User: A histidine sits on a helix at this binding site, with arginines and small hydrophobic residues for company. It belongs to the target, a DUF7344 domain-containing protein from Haladaptatus, and the binder is an 86-residue minibinder.

Target sequence: MIRNSTLDGGEETLPWSLTAALDILAAPLRRSLLRFFAEHEGPVSVTELAACCVDDGASVREPERIAIALRHVHLPRLADYGVVTYDLRENTVERIPDAAVVRTLLTIVSDR

Starting binder: MSEEEEKKERLEEYEKFSEEELEDFKEEFKEIIKYFKNLLKALKKKSKGNSKLDKELKEAIKELLKINEERLKDLEEFMEKRKEKQ

Here is the predicted structure of the unmutated complex.
Amino acid sequence: MIRNSTLDGGEETLPWSLTAALDILAAPLRRSLLRFFAEHEGPVSVTELAACCVDDGASVREPERIAIALRHVHLPRLADYGVVTYDLRENTVERIPDAAVVRTLLTIVSDR
Amino acid sequence: MSEEEEKKERLEEYEKFSEEELEDFKEEFKEIIKYFKNLLKALKKKSKGNSKLDKELKEAIKELLKINEERLKDLEEFMEKRKEKQ
């Protein structure tokens, strides 16, 4: 059971355990994706996300290499946690519909 | 799916990637592990209390370290095996 399923009326409870939240926030690339999705719902290509990660300063690698890391290391983790929907066939990513949950997590990222 | 089946599936996926790409994956896991090790060290150093939250936080970080260290180990073993076949 996920805590979020018990707080139907509340909008400020994150749908993730402490462990999941820590994992989500652990990687610079994942933090960069969260900042992007604070302002954009998608769908957006992994290629564009990789470029945004470079612009955000989360990595010095070339965007093509970042995109591979996003596809195989980071987006699967975020999708497993329900932060995004990742379409492997279309190579696109879309934020979860509940903006309040995403904004709460991003407040943690923005505050550092 | 069993733990062995998950590992097998990961290793099959690694076959698709160049050495350079695998090095990038390895660096991602190393950065995550480093992040958690530093966080755990800082938490142990600053923690004067034995609050329930402090204990839960340390437990969560240790769990994440174990998972990521095992993922890194599997990747490193795969990469070494592939180099030996060359």
């Amino acid at each position: 059971m996920i805590r979020n399923s018990t707080l139907d009326g509340g909008e400020e409870t994150l749908p993730w355990s402490l462990t999941a939240a820590l994992d989500i926030l652990a990687a610079p690339l994942r933090r960069s994706l969260l900042r992007f999705f604070a302002e954009h719902e998608g769908p957006v290509s992994v290629t564009e996300l990789a470029a945004c990660c470079v612009d955000d300063g989360a990595s010095v690698r070339e965007p093509e290499r970042i995109a591979i890391a996003l596809r195989h290391v980071h987006l699967p983790r975020l999708a497993d946690y329900g932060v995004v929907t990742y379409d492997l066939r279309e190579n696109t990513v879309e934020r979860i519909p509940d903006a309040a949950v995403v904004r709460t997590l991003l407040t943690i990222v923005s505050d550092r | 799916m069993s733990e062995e089946e998950e590992k097998k599936e990961r290793l099959e996926e690694y076959e698709k990637f160049s050495e350079e790409e695998l090095e990038d994956f390895k660096e991602e896991f190393k950065e995550i592990i480093k992040y958690f090790k530093n966080l755990l060290k800082a938490l142990k150093k600053k923690s004067k209390g034995n609050s329930k939250l402090d204990k839960e936080l340390k437990e969560a970080i240790k769990e994440l370290l174990k998972i990521n260290e095992e993922r890194l180990k599997d990747l490193e073993e795969f990469m070494e095996k592939r180099k030996e076949k060359q």

How do they fit together?

Expert: Every structure and binding effect here is computed, and none is measured. The binder's second helix lies along the target's Arg61 to His74 stretch and reaches Ala26 and Ala27, while its third covers the target's Leu18 to Asp23. Each round is compared with the current lead, initially the starting binder.

User: What happens with leucine in place of Glu28, on the binder's second helix?

Expert: Predicted binding is essentially unchanged, so the mutation is not kept. Glu28 forms a salt bridge with the target's Arg61, hydrogen-bonds to His74 and rests against Ala69. Leucine only leans on His74, and the binder's Glu21 and Phe25 lose some contacts too. Nonpolar contact may offset these losses.

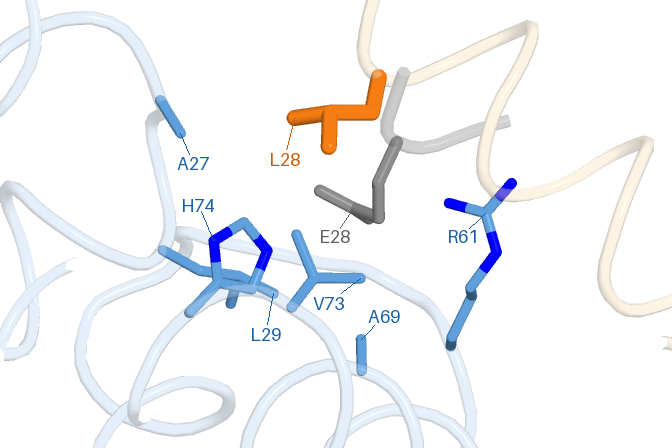
Leucine in place of Glu28 near the target's Arg61 and His74, with the old side chain gray, the new one orange and target residues blue. Only one of the repeated predictions is pictured each time, with dashes for its possible hydrogen bonds; a bond that most other predictions lack is treated as absent in the text.

User: And threonine in place of Glu28?

Expert: That is predicted to destabilize the complex severely, and it is dropped. No reliable bound arrangement emerges. Since leucine is tolerated, lost charge alone is an unlikely cause; threonine's short, branched side chain may suit this helix poorly.

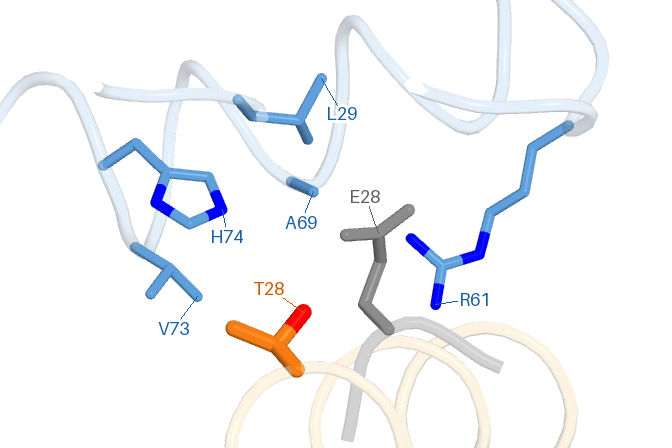
Threonine in place of Glu28, with the target's Arg61, Ala69 and His74.

User: What about valine in place of Phe25, on the same helix?

Expert: Predicted binding is reduced, and phenylalanine stays. Its ring spreads across the target's Ile68, Ala69, His72 and Val73, whereas valine just grazes Val73. Valine is hydrophobic too, but probably too small to cover this patch.

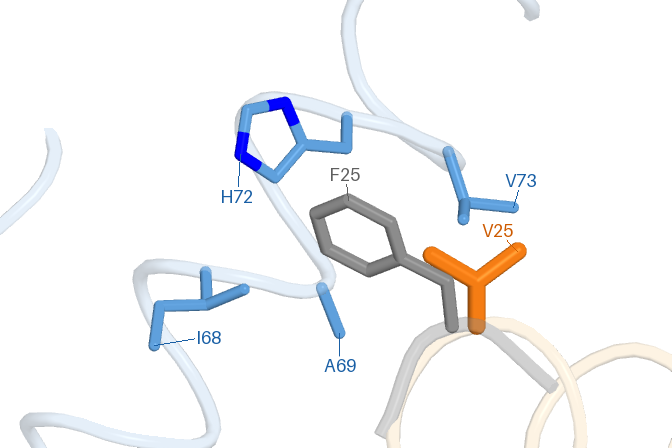
Valine in place of Phe25, beside the target's Ile68, Ala69, His72 and Val73.

User: How does glycine in place of Glu21 fare?

Expert: The modelled interface deteriorates, so the starting binder remains the current lead. Glu21 lies against the target's Ile68. Glycine has no side chain to do so, and the binder's Phe25 also slips off Ile68 and His72, perhaps because glycine loosens the helix.

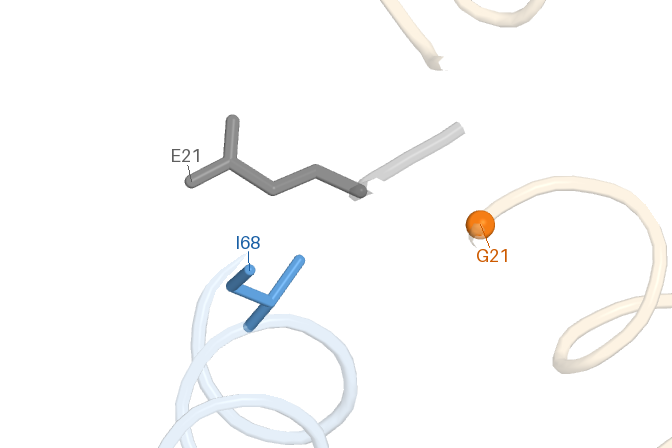
Glycine in place of Glu21, with the target's Ile68.

User: And glutamine in place of Glu21?

Expert: This is predicted to boost binding, and it becomes the current lead. Glutamine touches the target's Ile68 just as glutamate does, so the contacts don't explain the gain. A neutral side chain of similar length may sit more comfortably beside a hydrophobic residue.

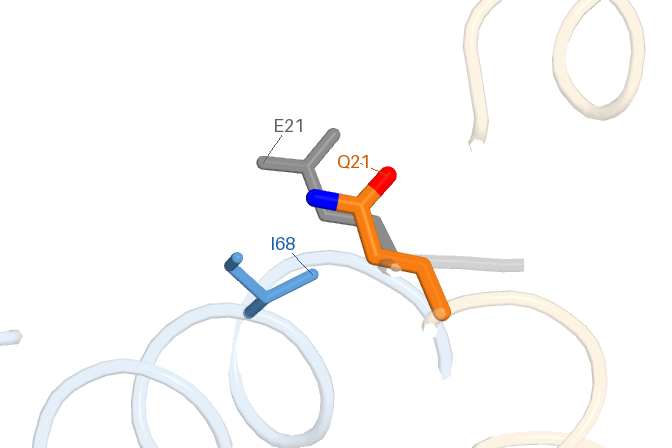
Glutamine in place of Glu21, with the target's Ile68.

User: What about arginine in place of Gln21, valine in place of Ile32 and lysine in place of Tyr35 together?

Expert: They are expected to reduce affinity sharply, and none is kept. In the current lead, Gln21 meets the target's Ile68, Ile32 covers Ala26 and Ala27, and Tyr35 lies on Ala26. The variant has no dependable placement. Added positive charge near an arginine-rich surface or thinner cover over the alanines could be responsible, but no mutation can be singled out.

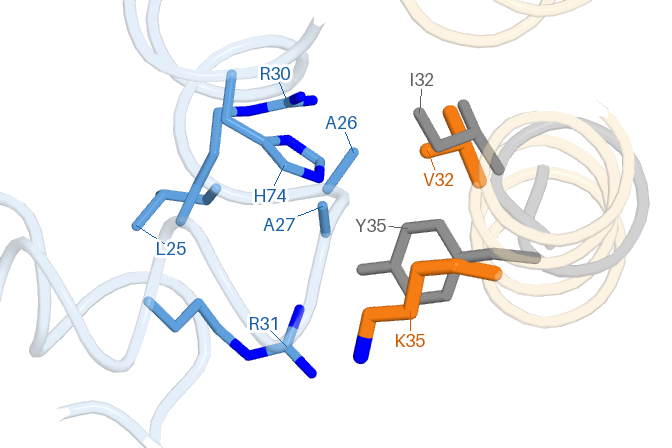
Valine in place of Ile32 and lysine in place of Tyr35, near the target's Ala26 and Ala27.

User: What does leucine in place of Phe17 do, in the loop before the second helix?

Expert: It is predicted to diminish binding greatly and is discarded. Phe17 spans the target's Ile68 and His72, while leucine reaches only His72. A new hydrogen bond from the binder's Glu13 to His72 doesn't compensate, suggesting that the broad ring matters.

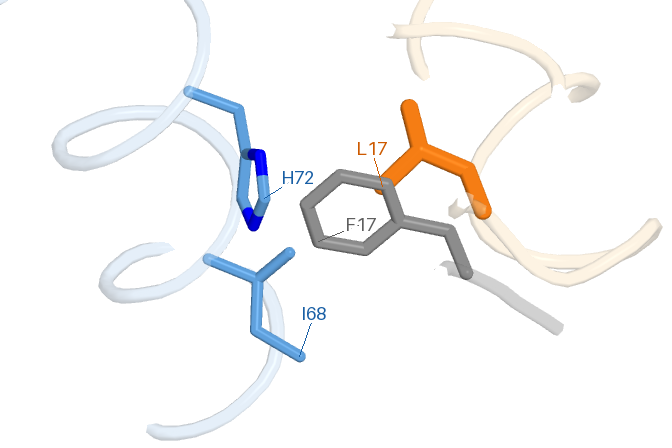
Leucine in place of Phe17, with the target's Ile68 and His72.

User: On the third helix, how about glutamate in place of Ile67 with aspartate in place of Glu77?

Expert: The pair is predicted to stabilize the complex and joins Gln21 in the current lead. Ile67 only brushes the target's Arg77, whereas glutamate forms a salt bridge with it, despite coming close to the target's negatively charged Asp23. The binder's Glu28 also picks up contact with Ala69. Binder position 77 makes no lasting contact either way, so the salt bridge is the likelier cause, though it isn't tested alone.

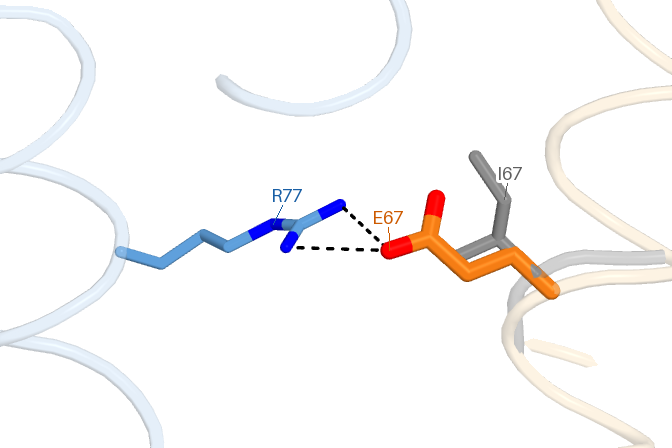
Glutamate in place of Ile67, with the target's Arg77.

User: What does valine in place of Phe25 do in this background?

Expert: Predicted binding is greatly reduced, so it is rejected again. Valine holds the target's Val73 but gives up Ile68, Ala69 and His72, and the binder's Asp24 no longer lies snugly against Arg61. Both backgrounds point to a need for a large side chain here.

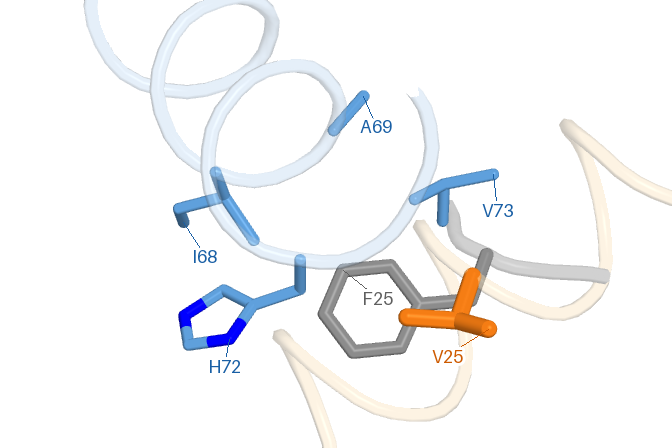
Valine in place of Phe25, among the target's Ile68, Ala69, His72 and Val73.

User: What about leucine in place of Lys52 with tyrosine in place of Glu56?

Expert: Predicted binding stays about level, and neither is adopted. Binder position 52 makes no persistent contact before or after, and tyrosine loses Glu56's faint touch on the target's Leu18. The extra hydrophobic surface apparently finds no partner.

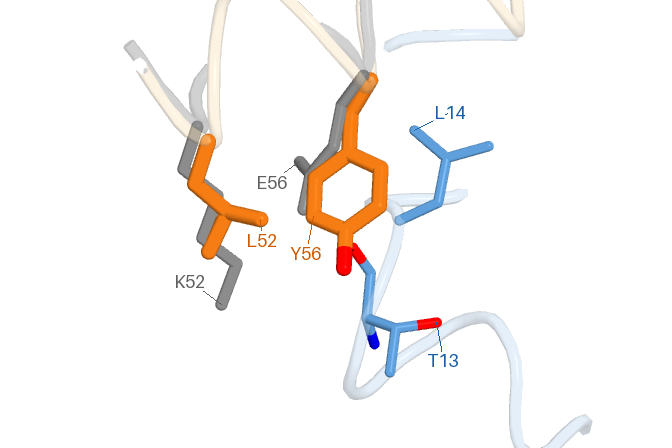
Leucine in place of Lys52 and tyrosine in place of Glu56 near the target's Thr13 and Leu14, with the old binder overlaid on the new pose.

User: And phenylalanine in place of Glu28?

Expert: The modelled interface deteriorates badly, so glutamate stays. The ring contacts the target's Leu29, Arg61 and Ala69, but the salt bridge and all contact with His74 disappear. The binder's Asp24 also loosens against Arg61, and its Phe29 leaves Val73. The ring may be too bulky for a spot that accepts leucine.

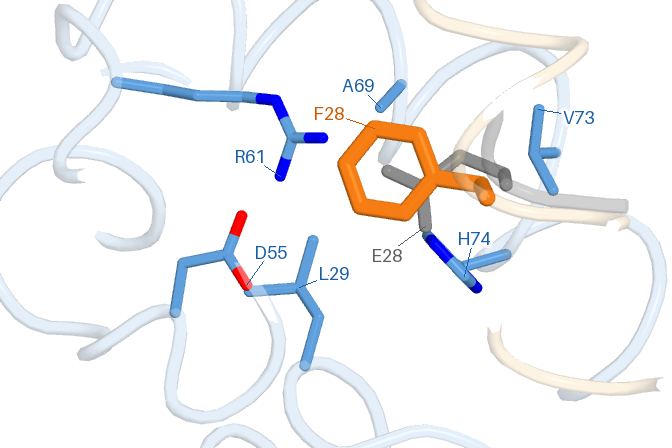
Phenylalanine in place of Glu28, with the target's Leu29, Arg61, Ala69 and His74.

User: How about aspartate in place of Glu28 with leucine in place of Ala60?

Expert: Expected affinity hardly moves, and the current lead stands. Aspartate preserves the salt bridge to the target's Arg61 and the hydrogen bond to His74. Leucine extends Ala60's contact with the target's Thr19 to Leu14 and Leu22, but the binder's Leu57 loses Leu22 and its Leu64 loses Thr19. Contacts seem to be traded, although opposing effects of the two mutations can't be excluded.

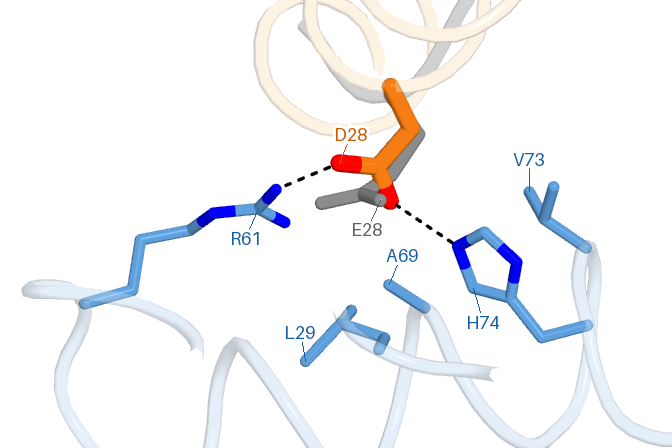
Aspartate in place of Glu28, with the target's Arg61 and His74.

User: What comes of alanine in place of Leu53 with tyrosine in place of Arg71?

Expert: Predicted binding is much the same, so both are left behind. The binder's Arg71 sits near the target's Arg77, and tyrosine replaces that pairing of like charges with a glancing touch. Binder position 53 has no stable contact in either form. The repulsion may cost little, or the alanine may mask a gain.

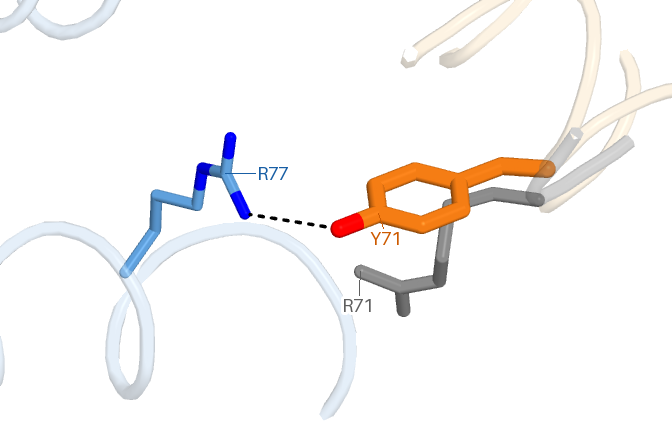
Tyrosine in place of Arg71, with the target's Arg77.

User: And glutamine in place of Lys52, alone?

Expert: It leaves predicted binding about where it is and isn't retained. Neither side chain engages the target consistently, which fits a position outside the interface.

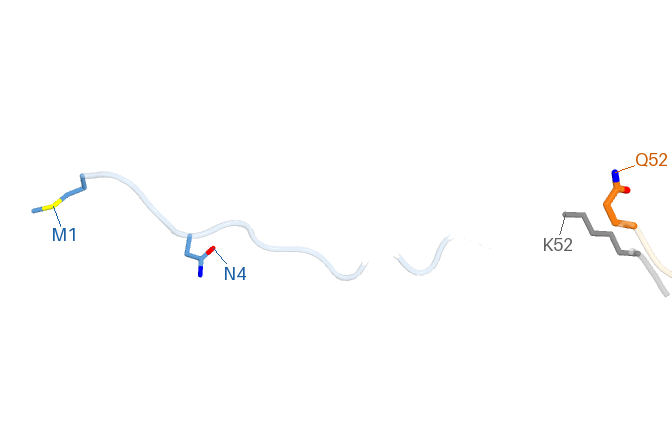
Glutamine in place of Lys52, with the target's Met1 and Asn4.

User: What about aspartate in place of Glu20, on the second helix?

Expert: No clear change in affinity is predicted, and glutamate remains. Glu20 lies along the target's Arg65 and forms a salt bridge with it, while the shorter aspartate scarcely reaches it. That bridge seems dispensable, perhaps because the binder's Asp24 also pairs with Arg65.

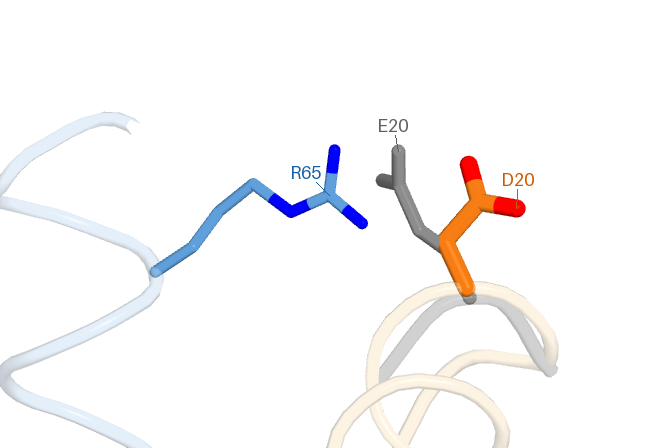
Aspartate in place of Glu20, with the target's Arg65.

User: And phenylalanine in place of Glu27?

Expert: The modelled interface is no better or worse overall, so the current lead holds. Glu27 only skims the target's Arg61, and the ring settles against it. Aromatic rings often pair well with arginine, but this added contact brings no evident benefit.

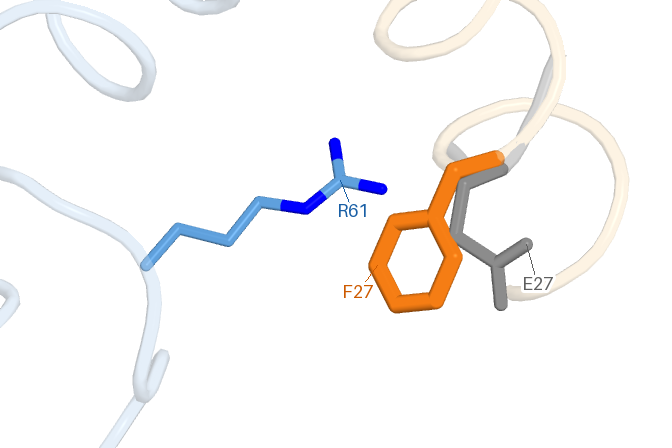
Phenylalanine in place of Glu27, with the target's Arg61.

User: What about alanine in place of Glu13, tyrosine in place of Asn68 and serine in place of Glu70?

Expert: Together they are expected to enhance affinity, and all three enter the current lead. The binder's Asn68, on the third helix, has no regular target contact. Tyrosine there hydrogen-bonds to the target's Asp23, Arg30 and Arg77 and lies against Asp23 and Arg77. The binder's Glu67 is also no longer close to Asp23.

Alanine, on the first helix, gives up Glu13's hydrogen bond to the target's His72, and the binder's Phe29 leaves Val73. Binder position 70 stays out of contact. Tyrosine plausibly drives the gain, since its hydroxyl can both donate and accept hydrogen bonds, but no variant isolates it.

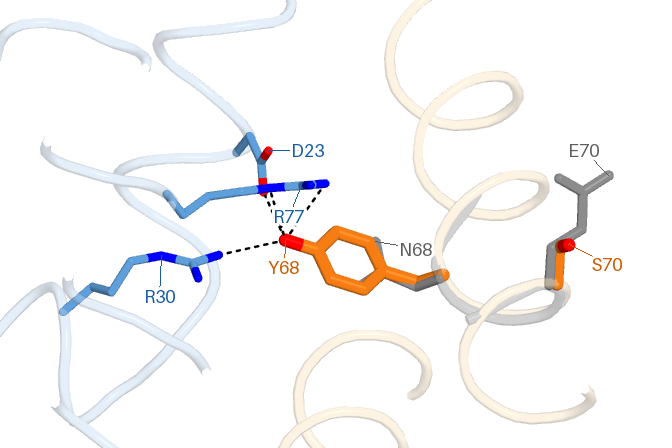
Tyrosine in place of Asn68 and serine in place of Glu70, with the target's Asp23, Arg30 and Arg77.

User: Which design comes out best overall?

Expert: The one from that round, carrying Ala13, Gln21, Glu67, Tyr68, Ser70 and Asp77. Its predicted binding is greatly improved over the start, and its interface is modelled with confidence.

Final binder: MSEEEEKKERLEAYEKFSEEQLEDFKEEFKEIIKYFKNLLKALKKKSKGNSKLDKELKEAIKELLKEYESRLKDLEDFMEKRKEKQ

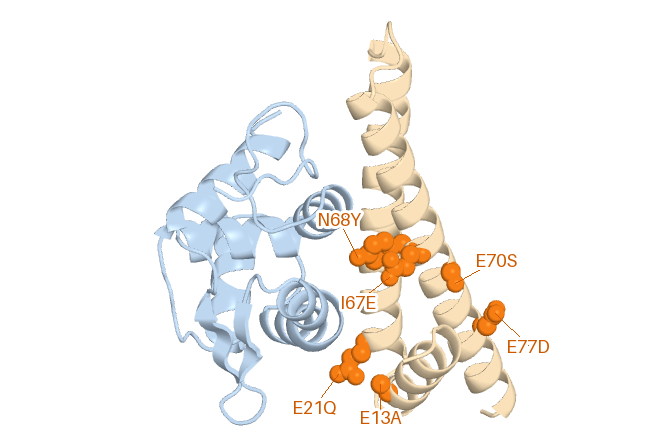
The whole final complex, with the target pale blue, the binder pale orange and side chains that differ from the start as orange spheres.

User: So what does this target want from a binder?

Expert: The predictions favor large aromatic side chains at binder positions 17 and 25, covering the target's Ile68 to Val73 patch, with neutral glutamine at 21 beside them. Binder Asp24 and Glu28 meet the target's Arg61, with Glu28 also reaching His74. Leucine at 28 is tolerated, as is aspartate alongside Leu60, so contact with His74 may matter more than charge.

The binder's Ile32, Tyr35, Phe36, Leu57, Ala60 and Leu64 give largely nonpolar cover to the target's Leu18 to Ala27 stretch, though none is tested alone. Near the target's Asp23, Arg30 and Arg77, the favored designs offer glutamate at 67 and tyrosine at 68, each introduced with other mutations.

The predictions argue against smaller side chains at binder positions 17 and 25, glycine at 21, threonine or phenylalanine at 28, and the combination of Arg21, Val32 and Lys35. The mutations tried at 20, 27 and 52 offer little predicted gain.